User: My target is an AcrR family transcriptional regulator from Amycolatopsis, and my binder is a nanobody.

Target: MPPETRKRAPAMAPDDRRRMIVRTVLPLVVEHGREVTTAQIARAAGIGEGTIFRVFRDKDELFDACVEAALDPAEALEMIGEIPGELALEKRLLEAVEALTAHLQRMGAAMAAVWKGRPRPEEARNRKSVTGDSRRESYDAMHSAVRELFVPDAARLRLPVDKAAALFLTMLFAQSRPMPGSPGAAEMIDVFLHGAVRE

Starting binder: QWQLVESGGGLVQAGGSLRLSCTASGFLSDDYIVGWYRQTAGNEREWVAFIFLDIVTGYADSVKGRFTISRDNAKNTVYLQMNSLKPEDTAVYYCAAAHVGSRRRSWGQGTPVTVSS

A model of the two together, with the target as the first chain:
Amino acid sequence: MPPETRKRAPAMAPDDRRRMIVRTVLPLVVEHGREVTTAQIARAAGIGEGTIFRVFRDKDELFDACVEAALDPAEALEMIGEIPGELALEKRLLEAVEALTAHLQRMGAAMAAVWKGRPRPEEARNRKSVTGDSRRESYDAMHSAVRELFVPDAARLRLPVDKAAALFLTMLFAQSRPMPGSPGAAEMIDVFLHGAVRE
Amino acid sequence: QWQLVESGGGLVQAGGSLRLSCTASGFLSDDYIVGWYRQTAGNEREWVAFIFLDIVTGYADSVKGRFTISRDNAKNTVYLQMNSLKPEDTAVYYCAAAHVGSRRRSWGQGTPVTVSS
């Protein structure tokens, strides 16, 4: 048995190392929740536990960072931004739905992991964040990315680009809770485009 | 700053239904997971269901297909519709809220549910 089955982490800036560890570990946390052990993380990621604790105070901090990463739409938004404008609008929207749906599924798994986690024995006390509305910030980012998908066809749209994107997102979010008989992504896009595009 | 208030508990026959309500007395931001736990005597609280952003829901395996969580933002209220109730569902049900970036829970006082055989 090789005594060091873990791969050495490359030397890198502390922030880059933190992001790399989170990216590598996030699927394990999503799958296993807080029950994943640091040994399992180290083994699966090919890094030593010492490397993990050089960057994170403890397993709880790593878990929280993974949850925060799962809530961050940045990867899905990057994928949407890279969709070639030369594709037909229907195909561009279908790719966007795939990216956003994958993000929503990851978010759901992370929230389940948070919710299933054993609560800390803390005072039963309501706390209210006084910060701005983070839902609005996430919505604005998604709206901006999706609106760019409509820009190449702006002259053909029955709505301004901003409104077309907002309507599309509204329909997408309604579809995130499918019921028996609910349309698939392709059906939704077909109906949307027959209303949104001039003859 | 705000409180969670449960209502709708009571005594019901097996096979029956109840709807629990959880109303926040103040602001409940979109950064909160809201949902339900339950506790039987001598055991720790166990999770039942949660809702986040009106679109992300989850259920414990023991209640899937029988319980439905929903949210009415106009009333600042989260509902747990409990159908096909079994004696095993007898517990004190607690509404809870958790900020997504925190391990803390804000808890209601609990509402007892008794399912008679």

What is the site like?

Expert: It is a largely hydrophobic helical surface, including target Leu71, Met107, Met111, Val114 and Trp115, bordered by acidic residues and arginine-rich loops. The nanobody covers it with its three binding loops, the CDRs, and part of its framework. Numbering runs sequentially along each chain, not by an antibody scheme. All structures and binding outcomes here are computed, not measured.

User: What happens with phenylalanine in place of the binder's Ile33?

Expert: The mutant is predicted to bind worse. In CDR1, Ile33 nestles against target Met111, Val114 and Trp115. No reliable pose emerges with phenylalanine, so crowding by the ring is only an inference.

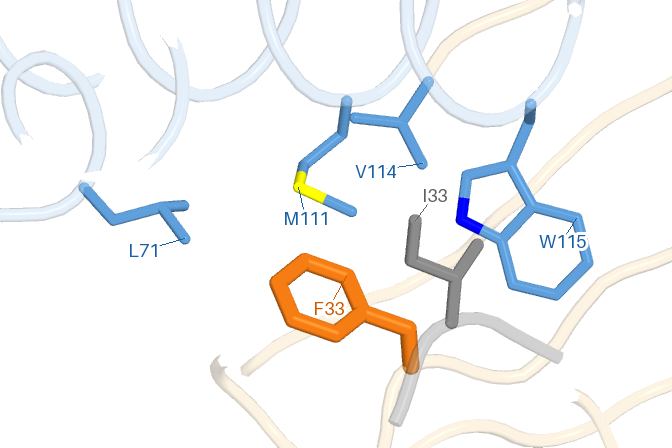
Phenylalanine (orange) in place of Ile33 (gray), with target Met111, Val114 and Trp115 in blue. Each close-up shows one of several predicted models, with close polar atoms joined by dashes; the text follows the consensus of the predictions, so the two can differ.

User: And isoleucine in place of Phe52, with leucine in place of Val56?

Expert: Predicted binding is far worse. In CDR2, Phe52 rests against target Leu71 and Met111, and Val56 against Met107. The mutant cannot be placed confidently; both substitutions stay hydrophobic, so shape may matter.

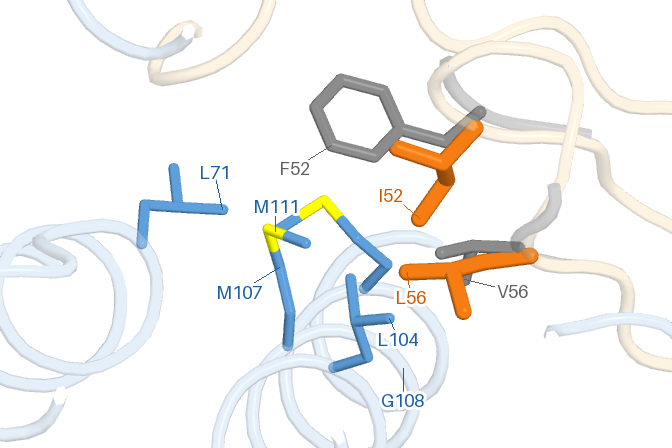
Isoleucine in place of Phe52 and leucine in place of Val56, overlaid on the earlier pose beside target Leu71, Met107 and Met111.

User: What about tyrosine in place of Gly101?

Expert: It is predicted to bind better and becomes the baseline. The CDR3 glycine has no lasting contact, whereas tyrosine reaches target Val67, Glu68 and Val130, probably burying more surface. Binder Arg103 also gains a salt bridge to target Asp64.

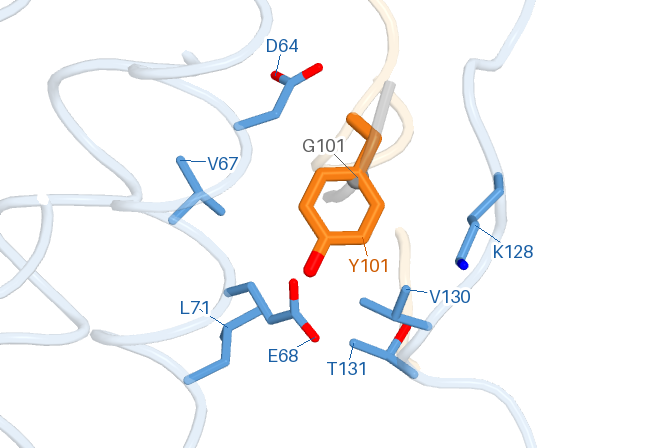
Tyrosine in place of Gly101, with target Val67, Glu68 and Val130.

User: Isoleucine in place of Val56?

Expert: Predicted binding is about the same, so valine stays. Both touch target Met107, and isoleucine exchanges Gly108 for Leu104, apparently an even trade.

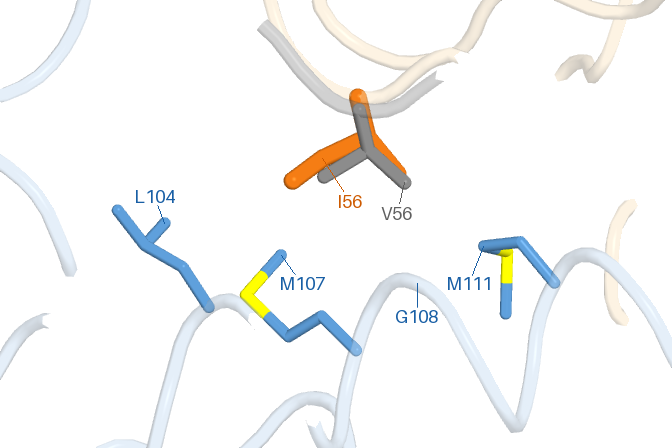
Isoleucine in place of Val56, with target Leu104, Met107 and Gly108.

User: How about arginine in place of Asp30?

Expert: This mutant is predicted to bind worse. The CDR1 aspartate lies against target Arg135, while arginine finds no stable partner, perhaps through charge repulsion. CDR2 also loses hydrogen bonds to target Ser176 and Arg177.

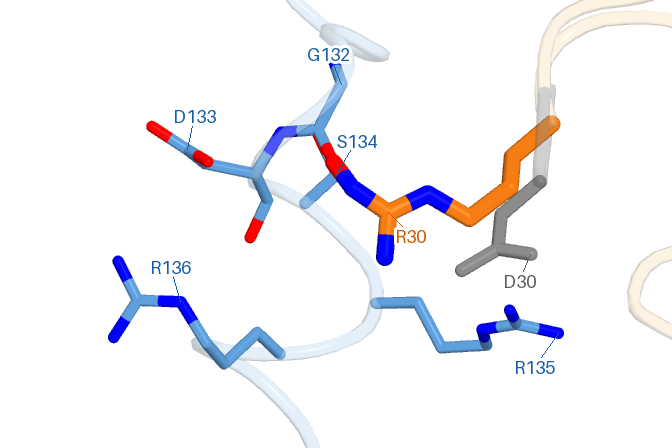
Arginine in place of Asp30, with target Arg135 and Arg136.

User: Valine in place of Tyr101, plus proline in place of Arg103?

Expert: The prediction is worse binding. Valine keeps target Val130 and gains a backbone hydrogen bond to Arg120, but loses Val67 and Glu68. Proline trades salt bridges with target Asp60 and Asp64 for contact with Glu123 and Ala124. Either substitution could be responsible.

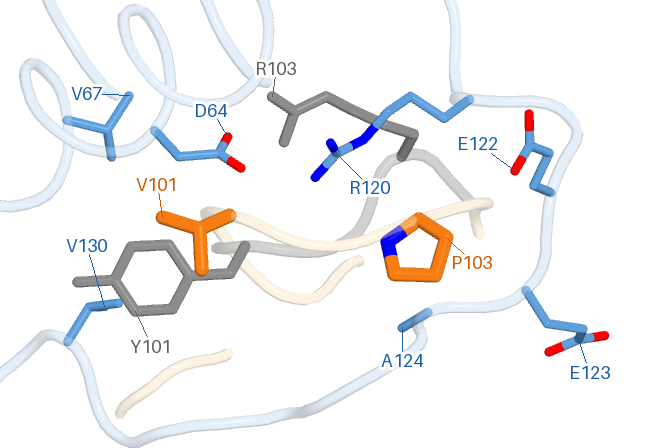
Valine in place of Tyr101 and proline in place of Arg103, with target Asp64, Val67 and Val130.

User: Methionine in place of Phe50?

Expert: It is predicted to bind worse. The CDR2 ring touches target Met111, Ala112 and Trp115; methionine loses Trp115. The pose moves and binder Phe52 leaves target Leu71 and Met111, suggesting that a flat ring here helps seat the nanobody.

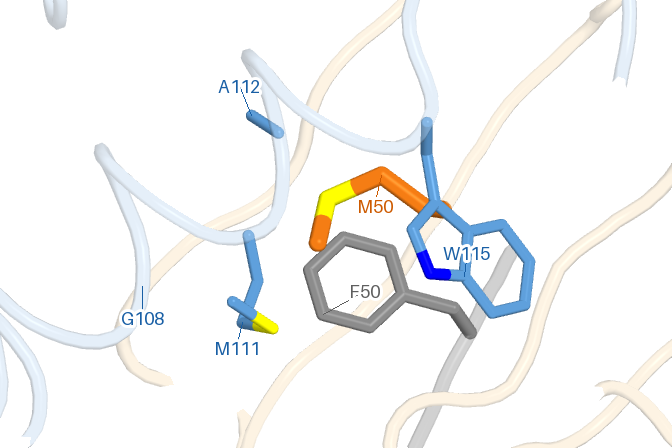
Methionine in place of Phe50, with target Met111, Ala112 and Trp115.

User: Leucine in place of Arg103, with tyrosine in place of Arg105?

Expert: Far worse binding is predicted. Leucine forfeits the salt bridges to target Asp60 and Asp64. Binder Arg105, in CDR3, hydrogen-bonds to the target backbone at Val114, Trp115 and Gly117. Tyrosine keeps only the Val114 bond, and its packing against Trp115 and Pro119 apparently cannot offset the combined losses.

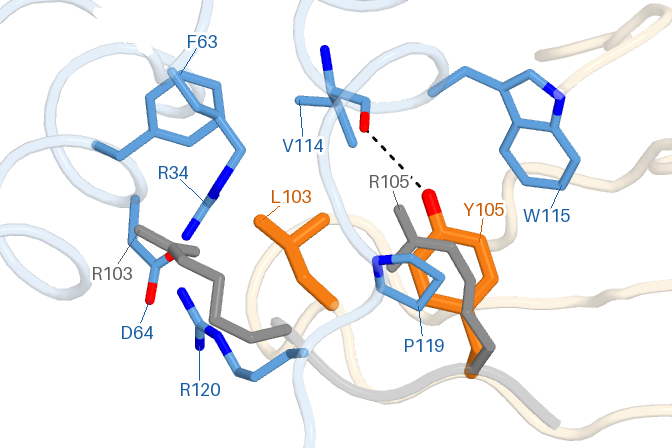
Leucine in place of Arg103 and tyrosine in place of Arg105, with the old binder overlaid on the new pose beside target Asp64, Val114 and Trp115.

User: Tyrosine in place of Ile33, and leucine in place of Ile51?

Expert: The pair is predicted to bind far worse, with no dependable pose. Ile51, in CDR2, only grazes target Arg177. Another ring at binder position 33 may crowd the target helix, but the effects cannot be separated.

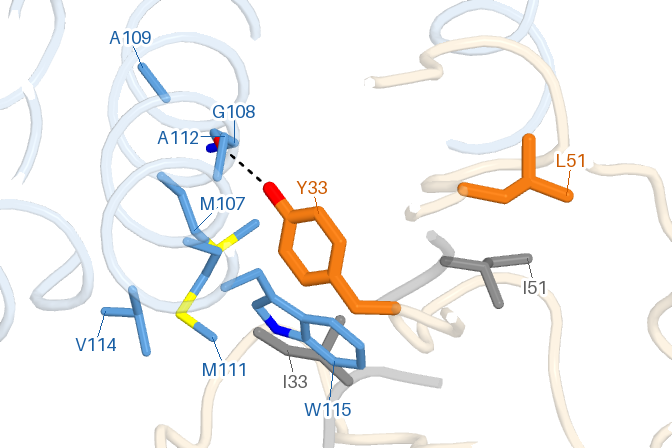
Tyrosine in place of Ile33 and leucine in place of Ile51, with target Met111, Val114 and Trp115.

User: What about tryptophan in place of both Asp30 and Val100?

Expert: Predicted binding is far worse. Trp30 gives up target Arg135 and merely brushes Arg136, while CDR3's Trp100 swaps target Met111 for Leu71 and Arg135. The nanobody shifts, possibly to accommodate the bulk, and its Ile33 and Phe52 lose contacts.

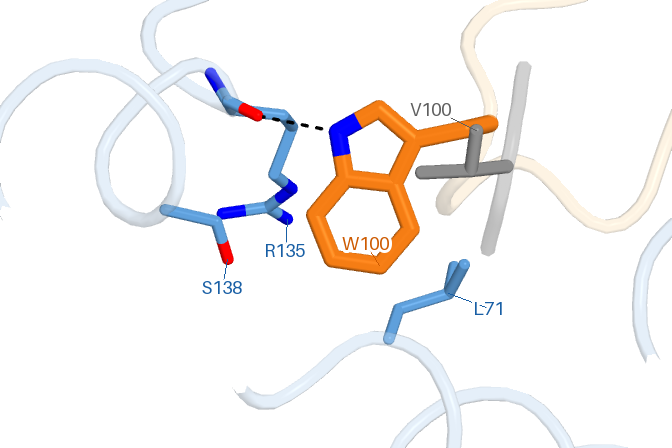
Tryptophan in place of Val100, with the old binder overlaid on the new pose beside target Leu71 and Arg135.

User: Tyrosine in place of Phe50, with lysine in place of Arg103?

Expert: Predicted binding is essentially unchanged, and the baseline stands. Tyrosine preserves the ring's contacts, and lysine keeps the salt bridge to target Asp60, though not Asp64. Similar chemistry probably explains the tolerance.

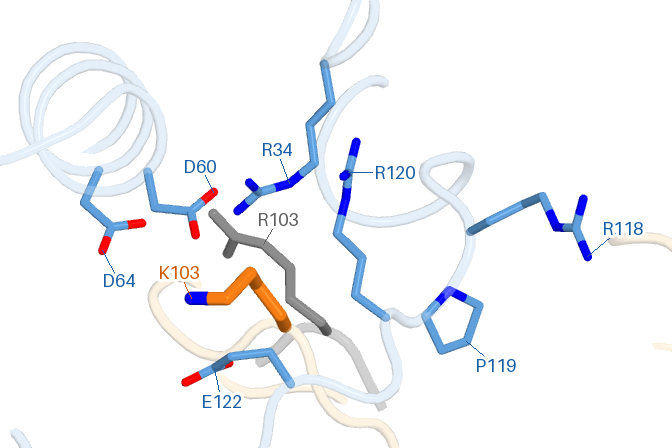
Lysine in place of Arg103, with target Arg34, Asp60 and Asp64.

User: Phenylalanine in place of Ile33, together with leucine in place of Ala97?

Expert: This mutant is predicted to bind far worse, and its placement is uncertain. Ala97, in CDR3, has no consistent target contact. Leucine may compound the ring's cost by disturbing the nanobody itself, but no contacts show this.

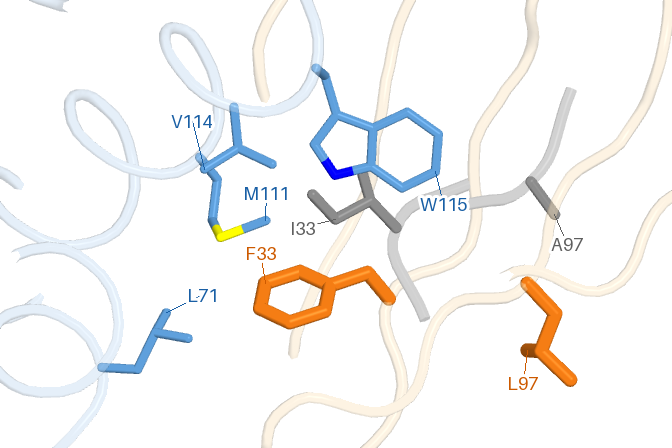
Phenylalanine in place of Ile33 and leucine in place of Ala97, with target Met111, Val114 and Trp115.

User: Isoleucine in place of Val100, and leucine in place of Arg103?

Expert: It is predicted to bind about equally, so neither is kept. Isoleucine retains target Met111. Leucine loses the salt bridges but touches target Arg34 and Val114, and binder Tyr101 gains a hydrogen bond to target Glu68. Those bridges seem dispensable, casting suspicion on Tyr105 in the earlier pairing.

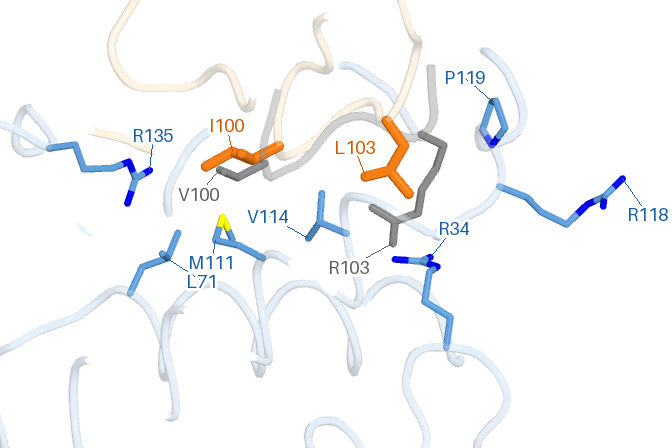
Isoleucine in place of Val100 and leucine in place of Arg103, with target Arg34, Met111 and Val114.

User: Tyrosine in place of Phe52, plus asparagine in place of Tyr101?

Expert: Worse binding is predicted. Tyr52 maintains contact with target Leu71, Met107 and Met111, but Asn101 loses target Val67, Glu68 and Val130 and scarcely reaches Asp64. The lost ring is the likelier cause, though it is not isolated.

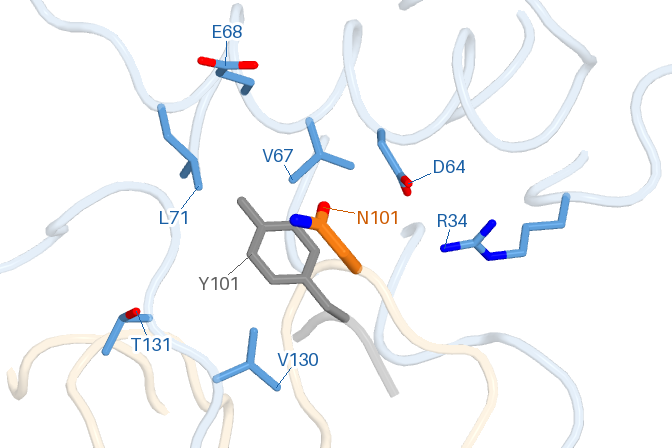
Asparagine in place of Tyr101, with target Asp64, Val67, Glu68 and Val130.

User: And tryptophan in place of Asp30 alone?

Expert: It is predicted to bind worse. The side chain leaves target Arg135 for hydrophobic Leu104, Met142 and Phe173, and the altered pose costs binder Ile33, Phe50 and Phe52 contacts. The decline is milder than with both tryptophans, suggesting that Trp100 adds its own penalty.

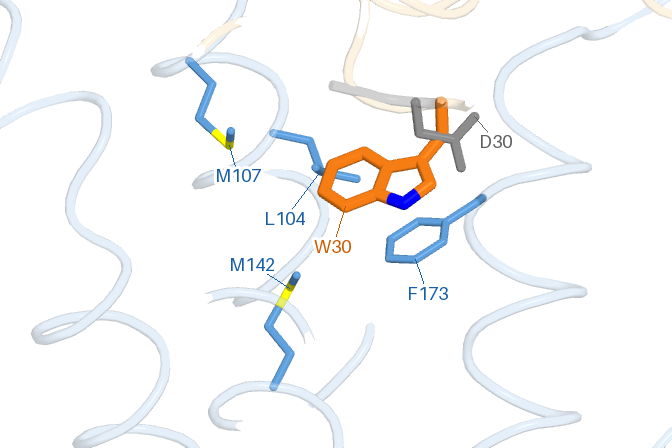
Tryptophan in place of Asp30, with the old binder overlaid on the new pose beside target Leu104, Met142 and Phe173.

User: Leucine in place of Val34, with glycine in place of Arg103?

Expert: This mutant is predicted to bind better and becomes the baseline. Either CDR1 side chain only skims target Trp115. Glycine gives up the salt bridges but removes a positive charge beside target Arg34, and may let CDR3 settle differently. Binder Tyr101 gains a backbone hydrogen bond to that arginine, and binder Asp30 and Asp54 engage target Arg136, although hydrogen bonds to target Val114, Ser176 and Arg177 disappear. Neither substitution can take sole credit.

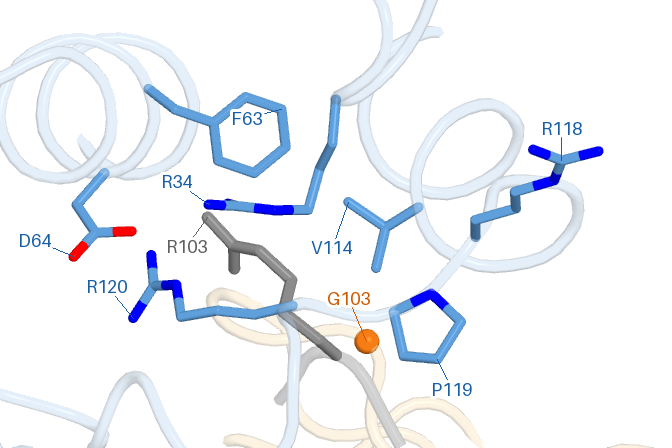
Glycine in place of Arg103, with target Arg34, Asp64, Val114 and Pro119.

User: Tyrosine in place of Ala98, and leucine in place of His99?

Expert: The prediction is far worse binding. In CDR3, Ala98 sits against target Trp115, and tyrosine adds Val114; leucine loses histidine's faint contacts. The pose changes, perhaps through crowding, breaking salt bridges to target Arg135 and Arg136.

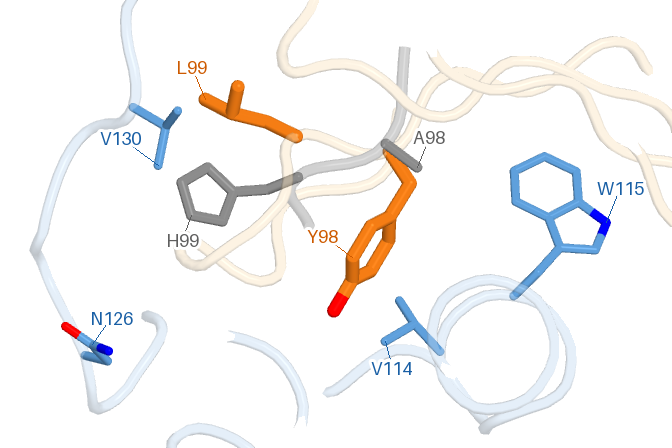
Tyrosine in place of Ala98 and leucine in place of His99, with target Val114, Trp115 and Asn126.

User: Valine in place of Leu34, with glycine in place of Tyr101?

Expert: It is predicted to bind worse. Valine grazes target Trp115 just as leucine does. Glycine keeps the backbone bond to target Arg34, but loses packing with Asp64 and Val67 and hydrogen bonds to Glu68 and Arg135. That fits tyrosine's earlier benefit, though valine may contribute.

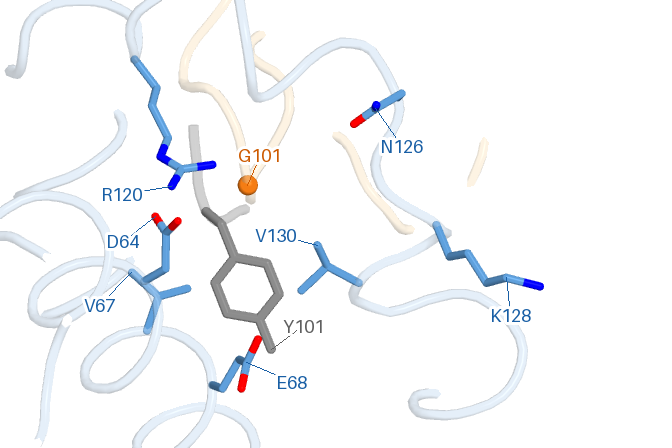
Glycine in place of Tyr101, with target Asp64, Val67 and Glu68.

User: Which design comes out best?

Expert: The one carrying leucine in place of Val34, tyrosine in place of Gly101 and glycine in place of Arg103. It is predicted to bind far better than the start, with a confidently modelled interface.

Final binder: QWQLVESGGGLVQAGGSLRLSCTASGFLSDDYILGWYRQTAGNEREWVAFIFLDIVTGYADSVKGRFTISRDNAKNTVYLQMNSLKPEDTAVYYCAAAHVYSGRRSWGQGTPVTVSS

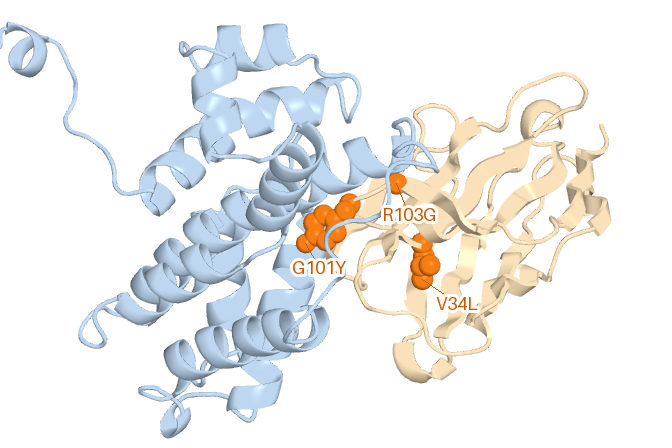
The final complex, with the target pale blue, the binder pale orange and side chains that differ from the start as orange spheres.

User: So what does this target want from a binder?

Expert: The predictions favor a snug hydrophobic cover over target Met107, Met111 and Trp115. On the binder, that means isoleucine at 33, aromatic rings at 50 and 52, valine or isoleucine at 56 and 100, and probably a small residue at 98, supported by framework Tyr37 and Trp47.

Around that core, they favor binder Tyr101 reaching target Val67 and Glu68, aspartates at binder positions 30, 31 and 54 facing target Arg135 and Arg136, and binder Arg105 bonding to the target backbone. Binder position 103 need not be charged, and glycine does well there alongside Leu34.

They disfavor rings at binder position 33, arginine or tryptophan at 30, tryptophan at 100, and giving up the ring at 101. Added bulk is best avoided wherever its new contacts come at the price of displacing the core.